Student: The target is a bacterial phage ABA sandwich domain-containing protein, or possibly one domain of it, and the binder is a 76-residue minibinder.

Target: MPTQLYSMIMRDGSRHFGGLPQTRLWYDIRDHTEKLAGAKLTGFVTDHVTEAWIDFEYRGYKFSINDQYGEYWFFVEDPTCPDEILAQVLAHYSLLLEGERDGQ

Starting binder: SDEEAIADLRKIKEVSIKFFKMIKEGSDPDDISKIAVKLYNLYIDALSKYIDDDLIFKLLKRNYDRFIPIVTFYIQ

This is the structural model for those sequences.
Amino acid sequence: MPTQLYSMIMRDGSRHFGGLPQTRLWYDIRDHTEKLAGAKLTGFVTDHVTEAWIDFEYRGYKFSINDQYGEYWFFVEDPTCPDEILAQVLAHYSLLLEGERDGQ
Amino acid sequence: SDEEAIADLRKIKEVSIKFFKMIKEGSDPDDISKIAVKLYNLYIDALSKYIDDDLIFKLLKRNYDRFIPIVTFYIQ
């Protein structure tokens, strides 16, 4: 059973559905979004010093990623987004963030 | 100034890191509440202070809107 999915609903109605370790800078996260087949980067909001928000669309749903307390936090705007799609998103970024250091 | 804004954002980040770490570790609820109050006040002060700085306010507001329910839950 995938144990990485959360169901926490935020003030704006979005769902916080996962977290991954911050092993890369947010510029790498932004670039990795372009490698998810069918995803489209829709926003990148950052002061270039303390934090960033990365926004993208995937499979008809809107997602955002933010770096918080040593982790990237993953949000989907529509909390009814199917878990299968959420798991695909987390798996994609897990390759980068928890990925094969030996494969570098 | 840019330096002052970055310092204020760094302080918020430092306190937020401590807050979430204490929650993850199961720290004393009274101690978590103290940090939550500090974090809440830092957000409110910064939102007011930087209301006319489009980039800084946008970052602060997104963080506030996404995390405030968690923060206020622990204020008790």

What is the site like?

Tutor: Its strands carry the target's M8, M10, V45, W53, D55, W73 and F75, while its loops supply R11, D47, E51 and the stretch from D67 to E71. All structures and binding effects here come from computation, not measurement.

Student: What does N63T, in the binder's third helix, do?

Tutor: Predicted binding is much stronger. The starting design has no reliable placement, whereas now T63 hydrogen-bonds to the target's E51 and W53 and rests against E51 and Q68. A short polar side chain seems to suit this spot. This design becomes the baseline.

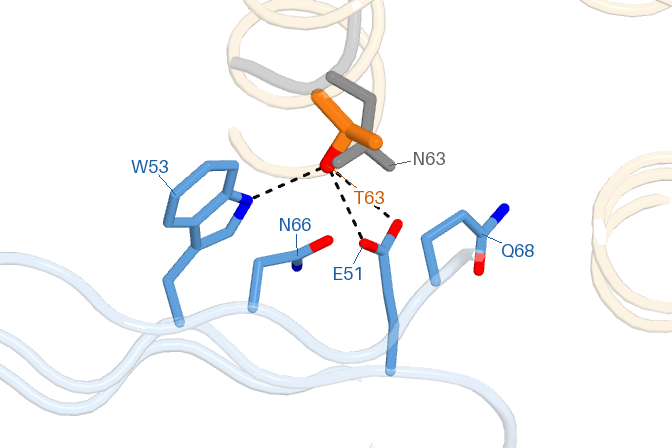
N63T near the target's E51, W53, N66 and Q68, with the old side chain gray, the new one orange and target residues blue. Dashes in these pictures mark polar contacts in a single prediction; the description keeps to bonds found in a majority of the models.

Student: And I68S, in the same helix?

Tutor: It weakens predicted binding. Isoleucine lies against the target's R11, which serine hardly reaches, and the binder's F67 loses the target's N66. Nonpolar bulk beside the arginine probably helps.

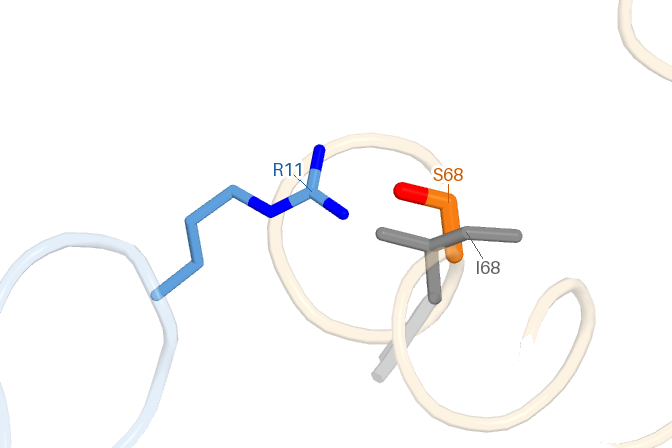
I68S beside the target's R11.

Student: What about F19V, in the first helix?

Tutor: Predicted binding is weaker. The phenylalanine ring meets the target's Y69, but valine makes no lasting contact. The binder's L39 also leaves Y69, and gains elsewhere apparently fail to compensate.

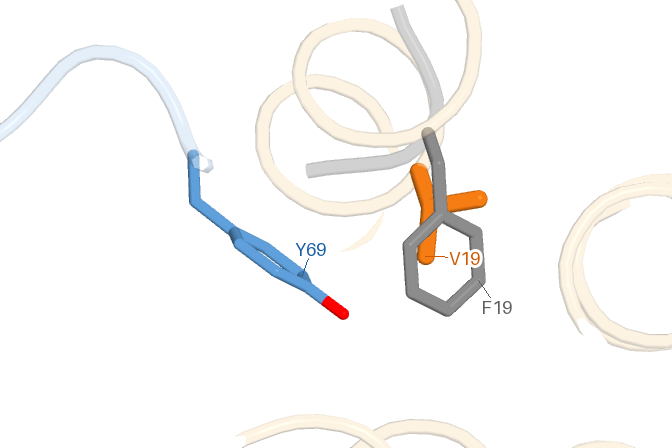
F19V beside the target's Y69.

Student: Suppose I6L in the first helix joins R62L and F67I in the third?

Tutor: The design is predicted to bind much more weakly. L6 gains packing on the target's D47 and V49, but L62 cannot keep arginine's salt bridge to D55. I67 retains W73 and adds Q68 while giving up N66, Y69 and F75. Either loss could matter, and the changes cannot be judged separately.

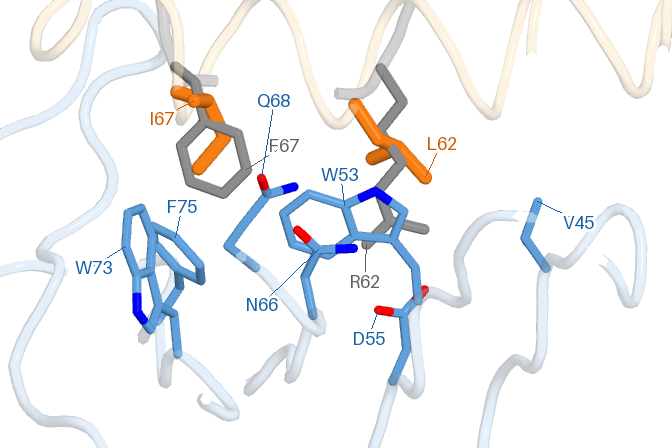
F67I and R62L with the target's W53, D55, N66, W73 and F75.

Student: How about I6R and K13H in the first helix, with L59H in the third?

Tutor: Predicted binding is far weaker, with no dependable pose. In the baseline, I6 grazes the target's V49 and L59 packs against D47 and E51. K13 hydrogen-bonds to the backbone of T50 and D67 and forms a salt bridge with D67. Shorter, mostly neutral histidine is unlikely to replace that, though any of these changes could contribute.

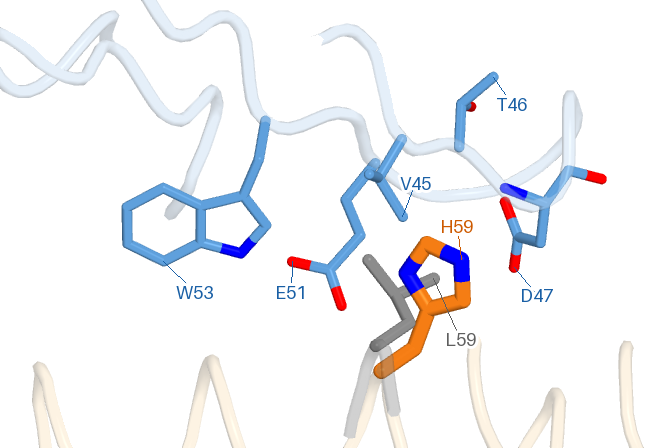
L59H near the target's V45, T46, D47, E51 and W53.

Student: What happens with Y64L, in the third helix?

Tutor: It makes predicted binding much weaker. Neither side chain touches the target consistently, so direct contacts do not explain it. The binder's K13, S16 and F20 lose some packing, so tyrosine may help position the helices.

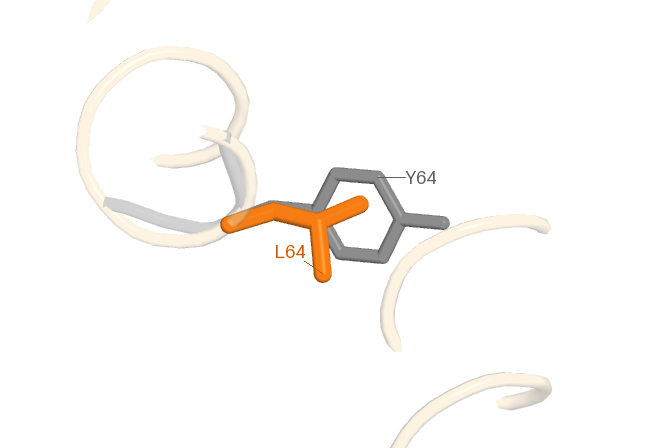
Y64L, with no target residue near enough to be drawn.

Student: And R62Y, in that helix too?

Tutor: Much weaker binding is predicted. Tyrosine keeps the target's W53, adds V45 and hydrogen-bonds to D55, but the salt bridge is gone. A neutral hydrogen bond seems a poor substitute for arginine's charge pairing.

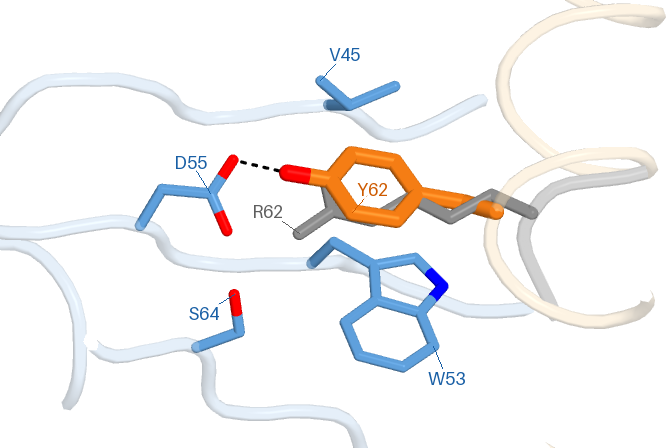
R62Y with the target's V45, W53, D55 and S64.

Student: What if S16I in the first helix comes with L55M and I68M in the third?

Tutor: Predicted binding becomes far weaker, and the binder has no credible placement. Previously, S16 sits against the target's Q68 and Y69, L55 brushes V45 and T46, and I68 meets R11. Isoleucine might crowd the serine's space, but no single change can be blamed.

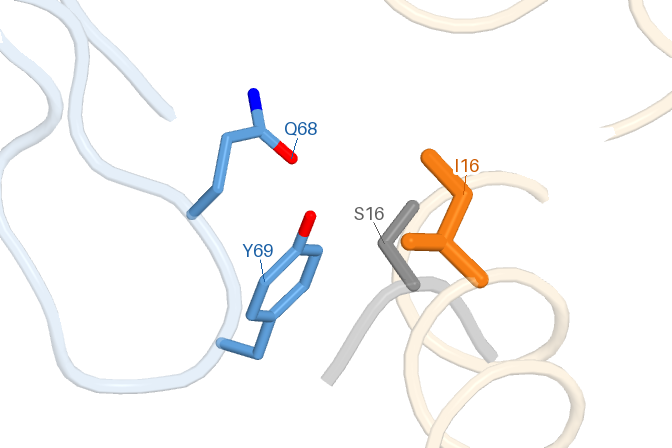
S16I beside the target's Q68 and Y69.

Student: How does I17M, in the first helix, fare?

Tutor: It is predicted to bind more weakly. Isoleucine rests on the target's G70, while methionine only skims Y69. Glycine leaves its backbone exposed, and a branched nonpolar side chain may cover it better than a flexible one.

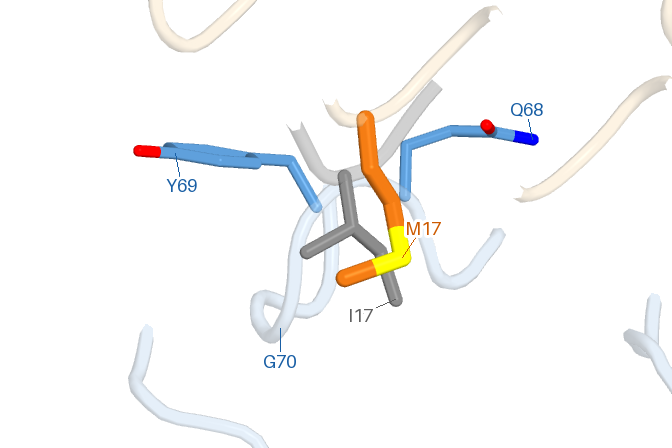
I17M near the target's Q68, Y69 and G70.

Student: And L9Y, earlier in that helix?

Tutor: Predicted binding is much weaker, and the pose becomes uncertain. Leucine packs against the target's D47, where a tyrosine ring may be too large.

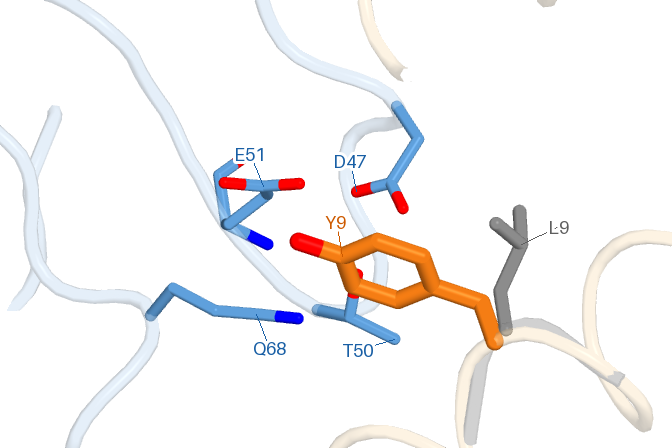
L9Y laid onto the earlier design's pose, near the target's D47, T50, E51 and Q68.

Student: What does I17S do?

Tutor: It leaves predicted binding far weaker. Serine gives up the target's G70 and scarcely reaches Y69. The binder's K13 also loses its bond to the T50 backbone and its D67 salt bridge. As with methionine, isoleucine's shape seems to be missed.

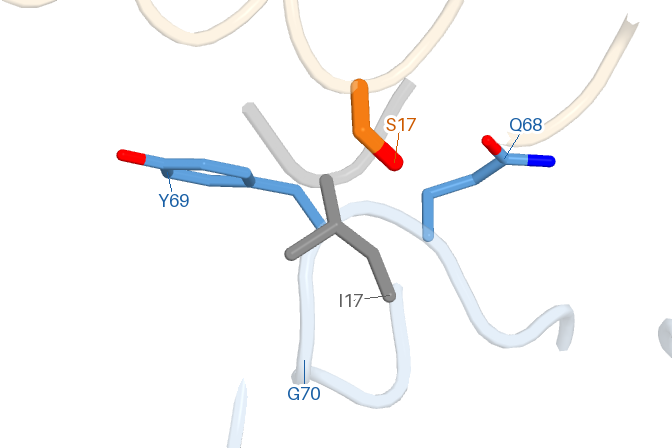
I17S near the target's Q68, Y69 and G70.

Student: What about R62K?

Tutor: Predicted binding is much weaker here as well. Lysine still packs on the target's W53 and pairs with D55, so its contacts do not explain the drop. Perhaps arginine's flat guanidinium group fits between ring and carboxylate in a way neither lysine nor tyrosine can.

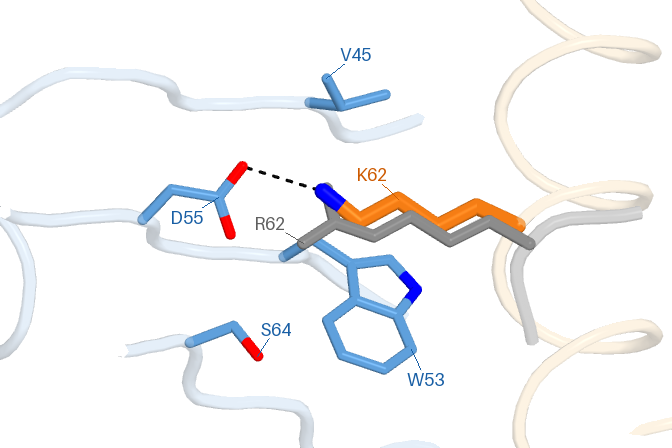
R62K with the target's V45, W53, D55 and S64.

Student: And K24M in the first helix, with R62M and F67L in the third?

Tutor: Together they make predicted binding far weaker, leaving no trustworthy pose. They remove the charges that pair K24 with the target's E71 and R62 with D55, plus the ring that meets N66, Y69, W73 and F75. Their separate costs are unknown.

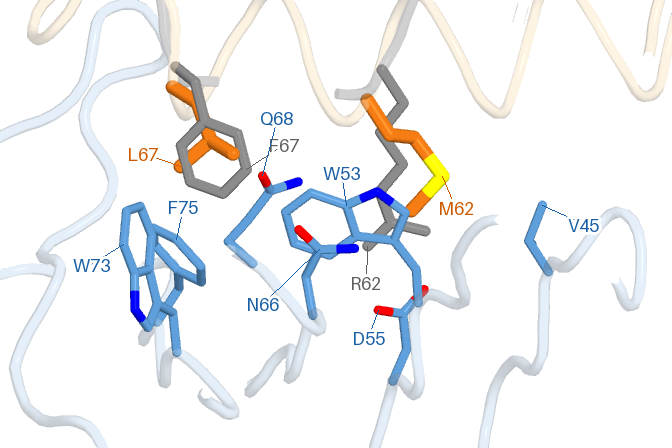
F67L and R62M with the target's W53, D55, N66, W73 and F75.

Student: What comes of P69S, in the third helix?

Tutor: Predicted binding is stronger. Proline packs against the target's R11, whereas serine hydrogen-bonds to the R11 backbone and touches M10. That bond may explain the gain, and removing proline may also relax the helix, although first-helix contacts shift too. P69S joins N63T in the baseline.

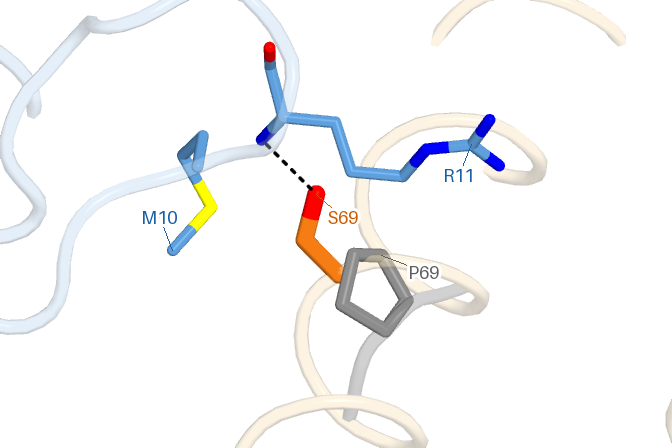
P69S beside the target's M10 and R11.

Student: Then R10A in the first helix, with T63D and I68L in the third?

Tutor: The combination strengthens predicted binding. A10 largely withdraws from the target's T50, and L68 keeps the packing on R11. D63 stays against Q68 and hydrogen-bonds to W53, though it brings negative charge close to E51. The binder's R66 also gains a hydrogen bond to the target's S14. No change can be credited alone, and all three enter the baseline.

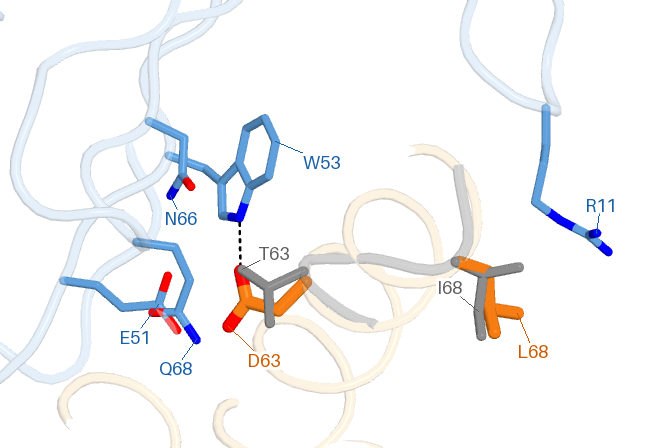
T63D and I68L with the target's R11, E51, W53, N66 and Q68.

Student: How about F73Y, further along the third helix?

Tutor: Predicted binding is about the same. Either ring lies against the target's M8, so the hydroxyl seems to add little. The baseline keeps phenylalanine.

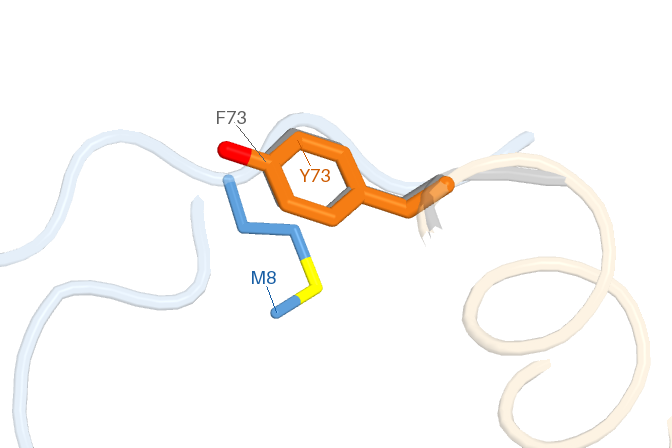
F73Y beside the target's M8.

Student: And its neighbor, T72D?

Tutor: That leaves predicted binding essentially unchanged. Threonine has no lasting contact, while aspartate forms a salt bridge with the target's R11. Such a pair may only repay the cost of shedding water. The baseline keeps threonine.

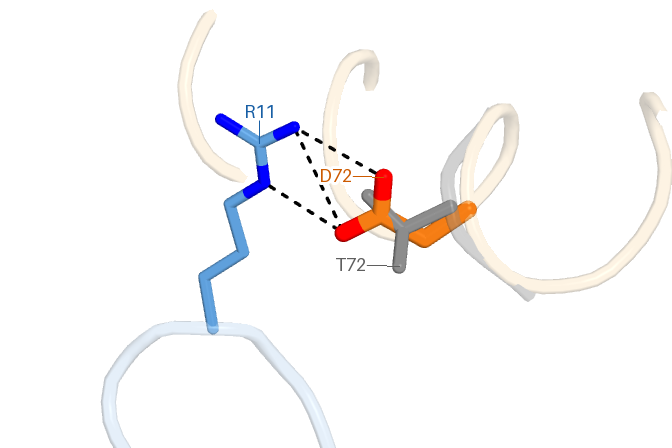
T72D beside the target's R11.

Student: Which design is best overall?

Tutor: The one carrying R10A, N63D (by way of threonine), I68L and P69S. Its modelled interface is confident, and its predicted binding is much stronger than the start's.

Final binder: SDEEAIADLAKIKEVSIKFFKMIKEGSDPDDISKIAVKLYNLYIDALSKYIDDDLIFKLLKRDYDRFLSIVTFYIQ

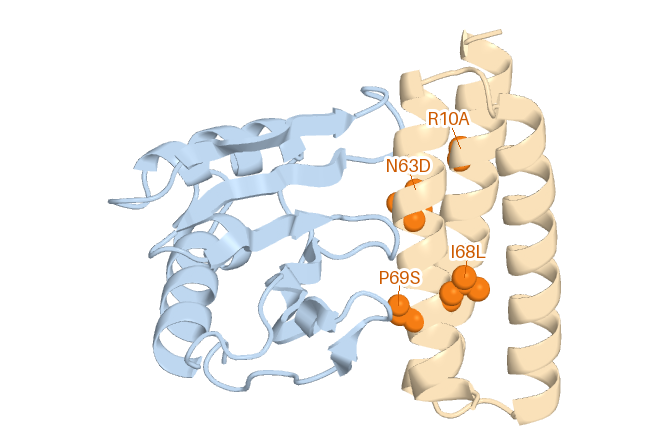
The final complex, with the target pale blue, the binder pale orange and side chains that differ from the start as orange spheres.

Student: So what does this target want from a binder?

Tutor: In the binder's third helix, the predictions favor arginine at 62 against the target's W53 and D55, and a short hydrogen-bonding residue at 63 near W53. They favor nonpolar bulk at 68 and serine at 69 by the target's R11, and either ring tried at 73 on M8. The binder's L59 and R66 also pack broadly, though neither is changed alone.

In the first helix, they favor leucine at 9 by the target's D47 and isoleucine at 17 over G70. The binder's K13 and K24 pair with the target's D67 and E71, but are only changed alongside other positions.

The predictions argue against replacing the binder's R62, even with lysine, putting tyrosine at 9, or shrinking I17 or I68 to serine. They also favor keeping the rings of F19 and Y64, although neither contacts the target steadily in the final model.